A binder at this site faces a mixed chemical problem: helices and adjoining loops present a few nonpolar side chains among acidic and basic ones, and any polar group that gets buried needs a partner to replace water. The target is a STAS/SEC14 domain-containing protein from Haloferacaceae, and the binder is a nanobody.

Target sequence: MSADVYRYGIVDGVAVFDLTEFEISGDTLLEEFFGTVQNVFVRPDVTASVFVLGDEGGISKRFFQRFDFLVSRIEGYEIGRVALVGPSAKQVALRGRFRGSDVIVETPETPQEAMDWARA

Starting nanobody: DVQLVESGGGLVQAGGSLRLSCAASGFTIRDYNVYWGRQAPGKGREWVSGIVAAFGDTAYASSVKGRFTISRDNAKNTLYLQMNNLKPEDTALYYCAKRVGRGSRDLYWGQGTQVTVSS

Here is the predicted structure of the unmutated complex.
């Protein structure tokens, strides 16, 4: 059985985080993940992000806390667009955390749609 | 006029340390995201480290994390890069940069300071 892992890449100024095999219902590697996201978001060549969420499990309280912290800083990183791809319940839950932010958030059906939108 | 003037480069043995400085003029360093980049001979320019204006969050390229520390002195309007445990692959021309403005991927770059790490 594979350990929980996340993958990421930067394509055309878009930071893509593949969480389809990364459990966000627990706390395993959570601080490492958000440290990586911050490290990527500080880069001068990154202006948008896509998070591809897994189908299974929920979202832990600690994940929401760290996500809220990221969102509170995201405009300072100059990230202007965020796409959330995944089950509608997770899209709705995480989209709601951007309330009051100037970041434009979308919930496309597929990662390719998310990439196409995030580049624009 | 915006100017970024790097200094502190030199020749150092592997395992050694250097501290680079970037004196900024024409803008207040605290108000902008600022960066260090480097360019090795025959290679493209790569990002090394950054510090975000709001909050002071820092980040590092994986190849330098744990060895390099970015910092700023807002009173002196100066950006620093402390480089420890230097390796031959760190040999490069080091530049500081500032983001042109909010929402822009464009950077103002300095002229650079040479760091050469001998084995």
């Amino acid at each position: 059985m594979s350990a929980d892992v996340y993958r990421y890449g930067i394509v055309d100024g878009v930071a893509v985080f593949d969480l389809t095999e990364f459990e966000i219902s627990g706390d395993t590697l959570l601080e490492e993940f958000f440290g990586t996201v911050q490290n990527v978001f500080v880069r001068p060549d990154v202006t948008a992000s896509v998070f591809v969420l897994g189908d299974e499990g929920g979202i832990s309280k600690r994940f929401f806390q760290r996500f809220d912290f990221l969102v509170s800083r995201i405009e300072g990183y100059e990230i202007g667009r965020v796409a959330l791809v995944g089950p509608s319940a997770k899209q709705v839950a995480l989209r709601g955390r951007f309330r009051g932010s100037d970041v434009i958030v979308e919930t496309p059906e597929t990662p390719q749609e998310a990439m196409d939108w995030a580049r624009a | 006029d915006v100017q970024l003037v790097e200094s502190g480069g030199g020749l150092v043995q592997a395992g050694g340390s250097l501290r680079l400085s970037c004196a900024a003029s024409g803008f207040t360093i605290r108000d902008y995201n600022v960066y260090w980049g480097r360019q090795a001979p025959g290679k493209g320019r790569e990002w090394v480290s950054g510090i975000v204006a709001a909050f002071g969050d820092t980040a590092y390229a994986s190849s330098v994390k744990g060895r390099f520390t970015i910092s700023r002195d807002n009173a002196k309007n100066t950006l620093y890069l402390q480089m420890n445990n230097l390796k031959p692959e760190d040999t490069a021309l080091y530049y500081c940069a500032k983001r042109v403005g909010r929402g822009s991927r464009d950077l103002y770059w300095g002229q650079g300071t040479q760091v050469t790490v001998s084995s």

All structures and outcomes here are computed predictions of the interface, with no experiment behind them. Residues are numbered sequentially along each chain, not by an antibody scheme. Each round applies one or more swaps to the baseline, the best design so far.

Initially, the binder's CDR2 lies against the target's helical residues Gln38, Asn39, Val42, Arg73 and Tyr77, while CDR3 reaches the loop residues Pro44, Thr47 and Glu78.

## Round 1: A59I

The CDR2 swap A59I scores far below the starting design. Ala59 sits against target Asn39 and Val42, whereas isoleucine keeps only Val42, and binder Trp47, Val52 and Asp57 each lose some packing. The branched side chain probably wedges apart a closely fitting region.

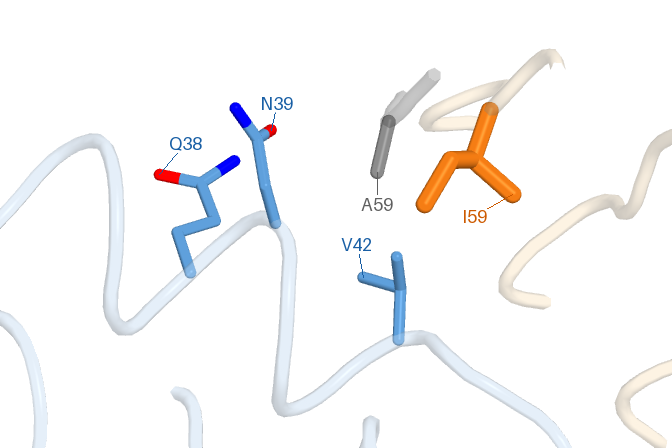
A59I near target Gln38, Asn39 and Val42, with the old side chain gray, the new one orange and target residues blue. Here and below, any dashes link polar atoms that lie close in one sampled model; the text goes by what most predictions agree on, which may be fewer bonds.

## Round 2: G50E/F55E

The predicted effect of G50E/F55E, both in CDR2, is strongly negative. In the baseline, Gly50 grazes target Val42 and Phe55 rests on target Arg73; the variant cannot be placed reliably on the target. Forcing a carboxylate beside the nonpolar valine is a plausible cause, but neither swap is tested alone.

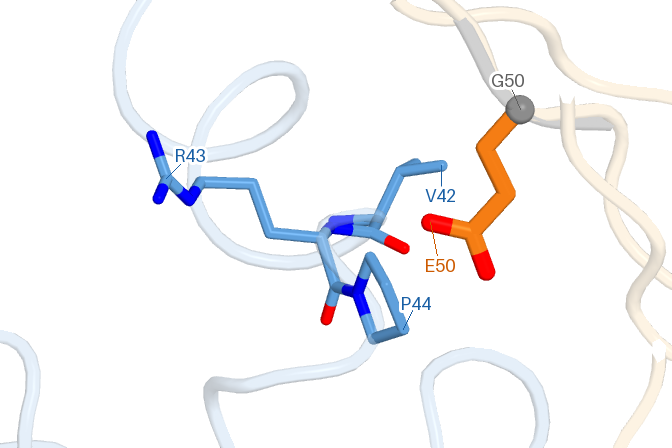
G50E, with the variant laid onto the earlier design's pose, near target Val42, Arg43 and Pro44.

## Round 3: R102Y

With R102Y in CDR3, predicted affinity increases, and the variant becomes the baseline. Arg102 only brushes target Glu78, while tyrosine lies against it and hydrogen-bonds to the backbone of target Glu75. Binder Arg99 also gains a hydrogen bond to the target's Val46 backbone, and binder Arg105 meets target Gly13 and Asp45, suggesting that the whole loop seats more closely.

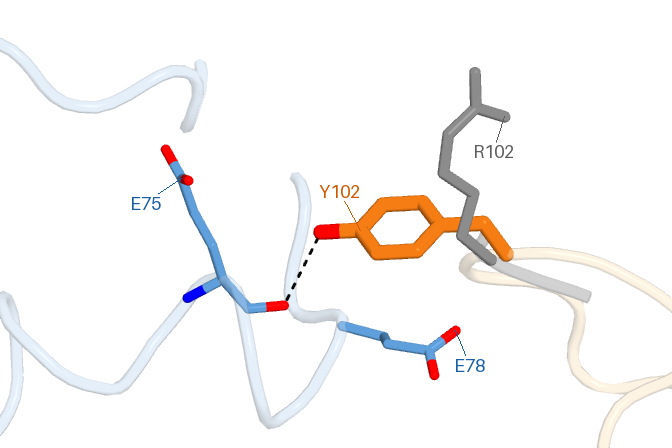
R102Y beside target Glu75 and Glu78.

## Round 4: V52Y/R99V

V52Y/R99V, spanning CDR2 and CDR3, is far inferior by the score, and no trustworthy binding pose emerges. Val52 ordinarily nestles among target Val42, Gly76 and Tyr77. Arg99 hydrogen-bonds to the target backbone at Arg43, Pro44 and Val46 and forms a salt bridge with Glu78. Tyrosine may overcrowd the first site, and valine cannot supply the polar bonds of the second; either could be responsible.

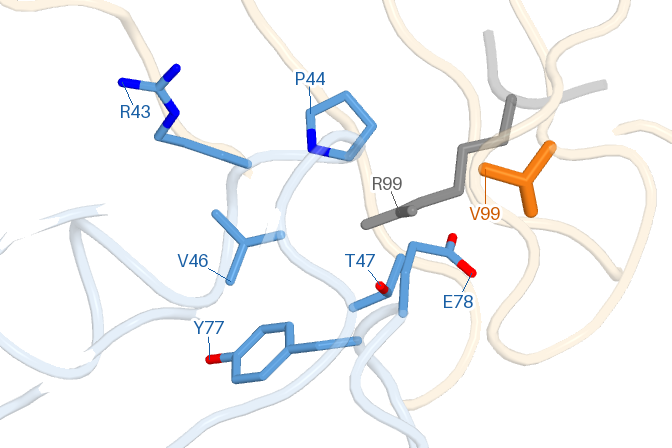
R99V with target Arg43, Pro44, Val46 and Glu78.

## Round 5: F55N/G103R

F55N/G103R scores above the baseline and is carried forward. In CDR2, Asn55 leans on target Arg73 as phenylalanine does. In CDR3, Arg103 keeps the backbone hydrogen bond that glycine makes to target Glu78. It also extends along target Glu78, Ile79 and Gly80, hydrogen-bonds to the Ile79 backbone and forms a salt bridge with target Asp102.

Elsewhere, binder Asp57 gains packing with target Gln38, while binder Tyr102 loses its bond to target Glu75. A long, positive side chain suits this acidic edge and may explain the gain, although the two swaps are never separated.

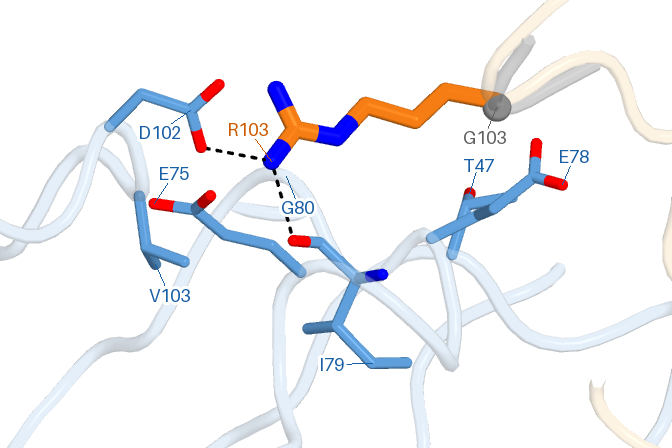
G103R alongside target Glu78, Ile79, Gly80 and Asp102.

## Round 6: N33R

N33R, in CDR1, is expected to hurt and is dropped. Asn33 hydrogen-bonds to target Glu78 and the Gly76 backbone. Arginine instead bonds to the target backbone at Phe41, Val42, Arg43 and Tyr77. Despite these and other new contacts, binder Arg99 loses its packing against target Pro44, and binder Arg103 lets go of target Ile79. The longer residue appears to make its contacts at the expense of CDR3.

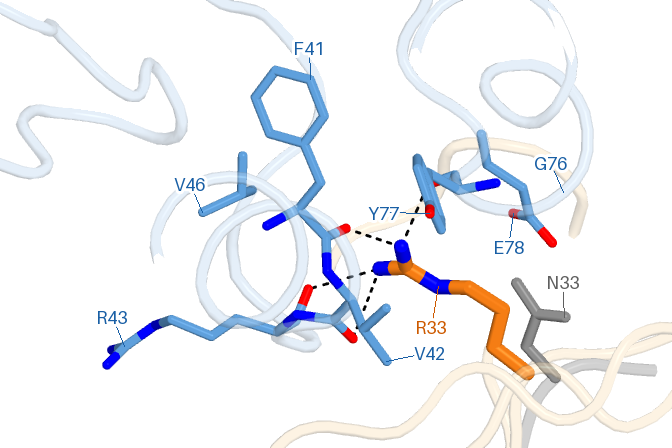
N33R among target Phe41, Val42, Arg43, Gly76, Tyr77 and Glu78.

## Round 7: R30S/V100K

R30S/V100K scores about level with the baseline, which is retained. Neither position 30 in CDR1 nor position 100 in CDR3 touches the target consistently, before or after. Binder Tyr35 picks up target Val42 and binder Asn33 loses its bond to target Glu78, with no clear net effect.

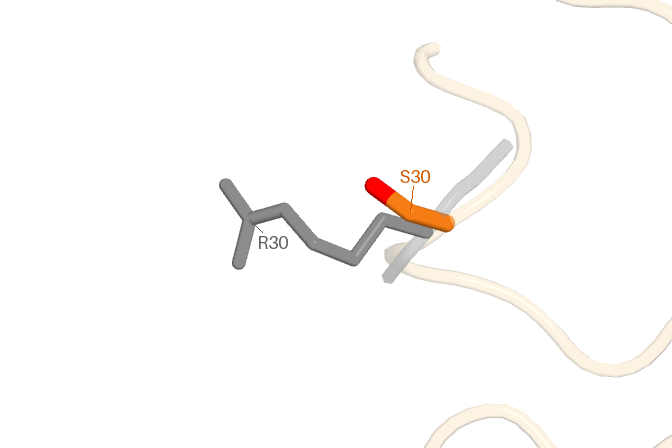
R30S, with no target residue close enough to be drawn.

## Round 8: R30S/S104T

The predicted effect of R30S/S104T is neutral, and the pair is not adopted. Position 30 again stays clear of the target. In CDR3, Ser104 skims target Pro44, and threonine adds only a glancing contact with Thr47, probably too little to matter.

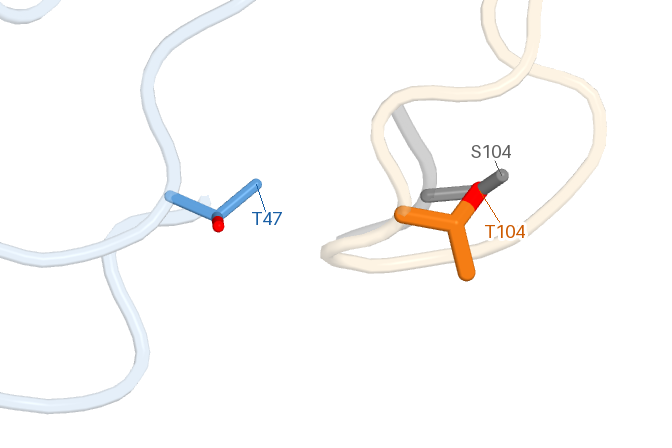
S104T near target Thr47.

## Round 9: S104T

On its own, S104T leaves predicted affinity essentially unchanged, so serine stays. Threonine makes the same faint contacts with target Pro44 and Thr47. As in the previous two rounds, the bond from binder Asn33 to target Glu78 disappears without evident cost, suggesting that it contributes little.

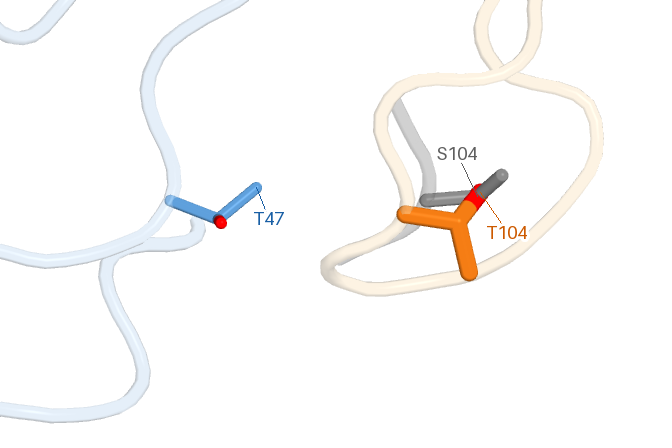
S104T as a single swap, beside target Thr47.

## Round 10: Y32N/R105I

Y32N/R105I is comparable to the baseline by the score and is set aside. Position 32 in CDR1 has no lasting target contact with either side chain. In CDR3, Arg105 lies across target Gly13, Asp45 and Thr47, while the shorter isoleucine retains only Thr47.

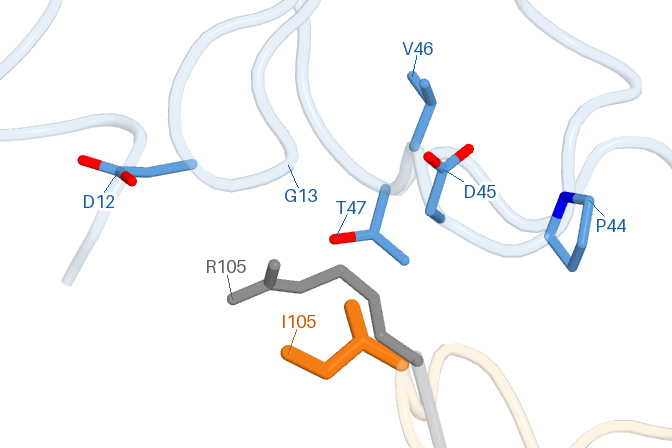
R105I with target Gly13, Asp45 and Thr47.

## Round 11: V100K

V100K alone is expected neither to help nor to hurt, and valine remains. Lysine, like valine, finds no stable partner on the target, although binder Tyr35 again gains contact with target Val42. Extra positive charge in CDR3 seems to offer little unless it reaches the target.

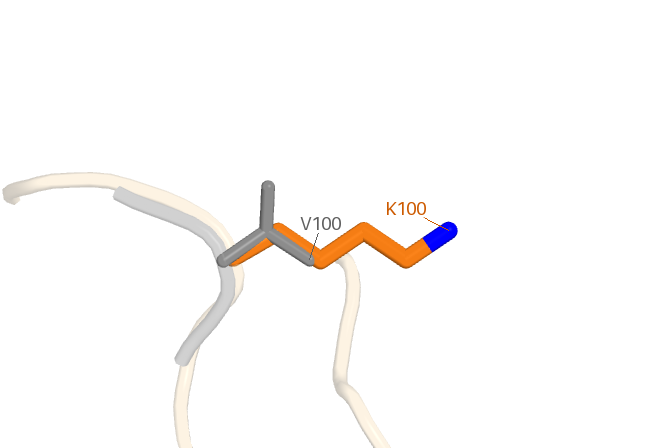
V100K, with no target residue near enough to show.

## Round 12: R105I

R105I by itself scores on a par with the baseline and is not kept. Of the arginine's target partners, Gly13, Asp45 and Thr47, isoleucine now holds only Asp45. That the surviving contact varies without consequence suggests a loose, peripheral interaction.

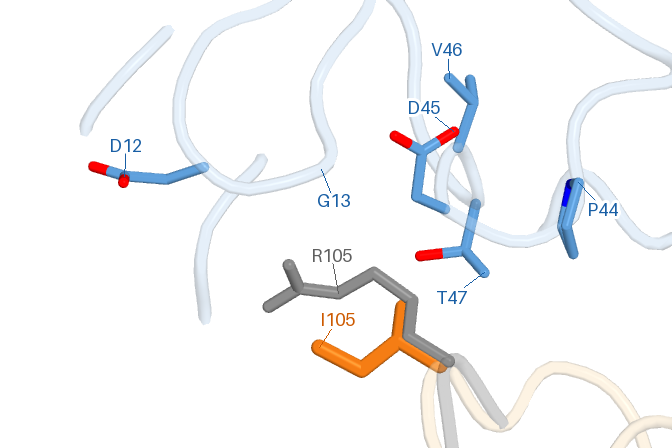
R105I as a single swap, near target Gly13, Asp45 and Thr47.

## Round 13: Y35M

Predicted affinity decreases sharply with Y35M in CDR1, so tyrosine stays. Both side chains rest on target Pro44. Binder Asp57 loses packing with target Gln38, binder Asn33 loses its bond to target Glu78, and binder Arg99 and Arg105 find new target backbone partners. These shifts do not clearly explain so large a drop, though a rigid aromatic ring may cover proline better than flexible methionine does.

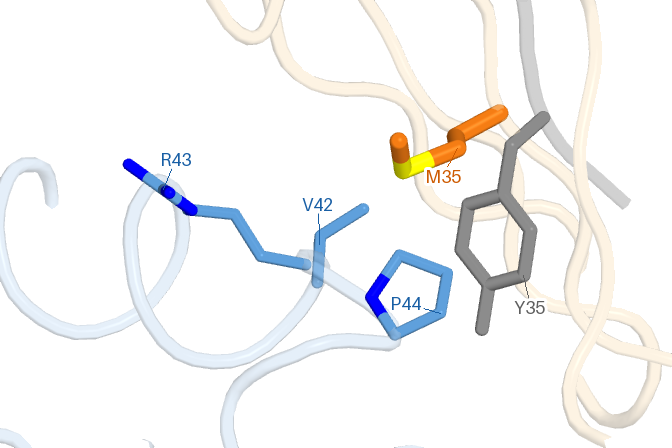
Y35M next to target Val42, Arg43 and Pro44.

## Round 14: Y102R

The reversion Y102R has a roughly neutral predicted effect, and tyrosine is retained. Packing against target Glu78 gives way to a salt bridge with target Asp102. Tyrosine's advantage in round 3 thus appears to depend on context, perhaps because its hydrogen bond to target Glu75 is already absent once F55N/G103R is in place.

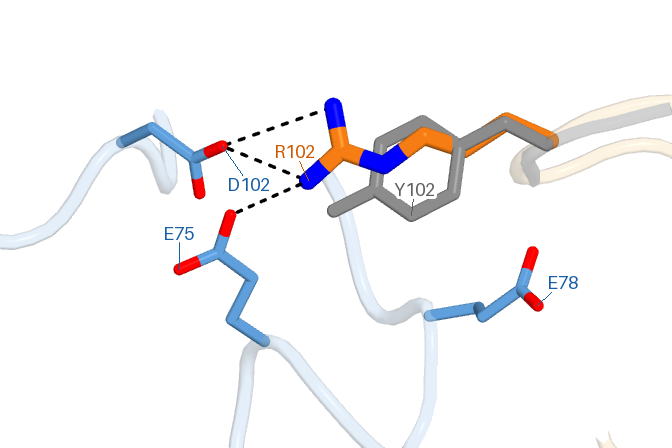
Y102R with target Glu75, Glu78 and Asp102.

## Round 15: R99G

R99G, in CDR3, scores far below the baseline and is rejected. Glycine keeps no regular contact with the target, giving up the backbone bonds to Arg43, Pro44 and Val46 and the salt bridge to Glu78. Binder Tyr102 also comes away from target Glu78. This swap isolates the importance of Arg99, whose guanidinium group probably anchors CDR3 by serving both backbone carbonyls and a carboxylate.

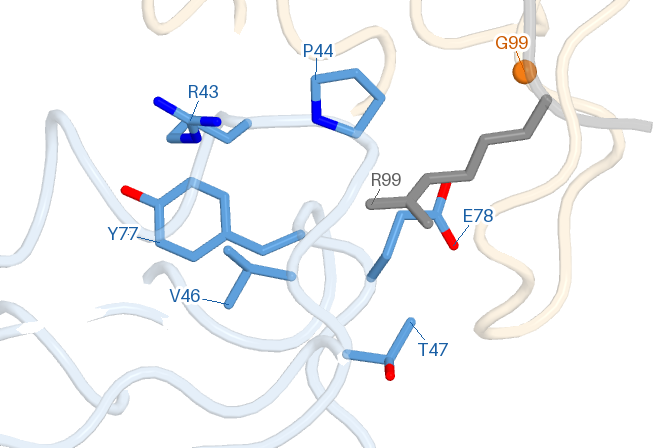
R99G facing target Arg43, Pro44, Val46 and Glu78.

## Round 16: Y102F

Y102F is about equal to the baseline by the score and does not replace it. Phenylalanine lies against target Glu78 just as tyrosine does, so the hydroxyl appears dispensable in this background.

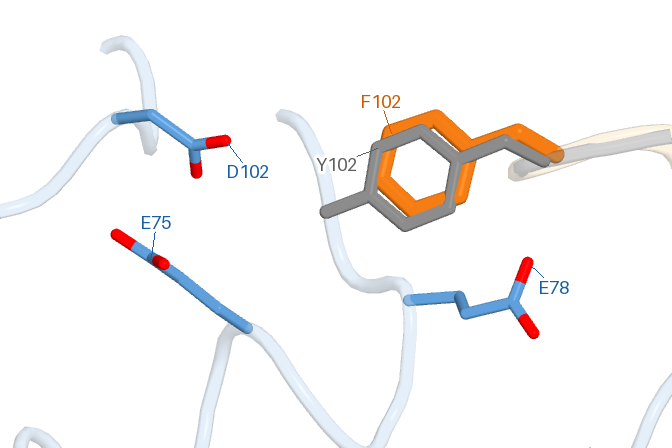
Y102F near target Glu75, Glu78 and Asp102.

## What the target favors

The best design comes from round 5 and carries F55N/R102Y/G103R. It scores far above the starting nanobody, and its interface is predicted with confidence.

Final sequence: DVQLVESGGGLVQAGGSLRLSCAASGFTIRDYNVYWGRQAPGKGREWVSGIVAANGDTAYASSVKGRFTISRDNAKNTLYLQMNNLKPEDTALYYCAKRVGYRSRDLYWGQGTQVTVSS

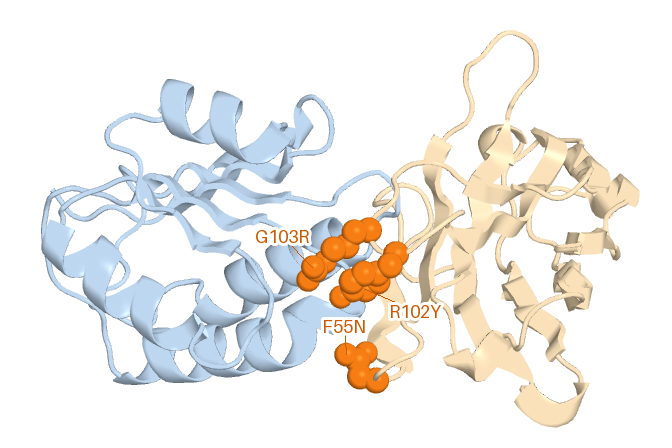
The whole final complex, with the target pale blue, the binder pale orange and the F55N/R102Y/G103R side chains as orange spheres.

The predictions favor a binder that holds the target's Pro44 loop and Glu78 together. Single swaps give the clearest support to binder Arg99, which supplies hydrogen-bond donors and positive charge, and to Tyr35, whose ring meets the proline. Against the target helices, compact binder residues are preferred: alanine over isoleucine at 59, asparagine over arginine at 33 and, on the weaker evidence of paired swaps, Gly50 and Val52.

Binder Arg103, reaching target Ile79 and Asp102, is favored together with Asn55 beside target Arg73. With that pair present, binder position 102 accepts tyrosine, phenylalanine or arginine. Binder positions 30, 32, 100, 104 and 105 tolerate the swaps tried but gain nothing from them.

The predictions argue against removing Arg99, replacing Tyr35 with methionine, and adding bulk, or possibly negative charge, where CDR2 already fits closely. They also disfavor new contacts that displace those of CDR3.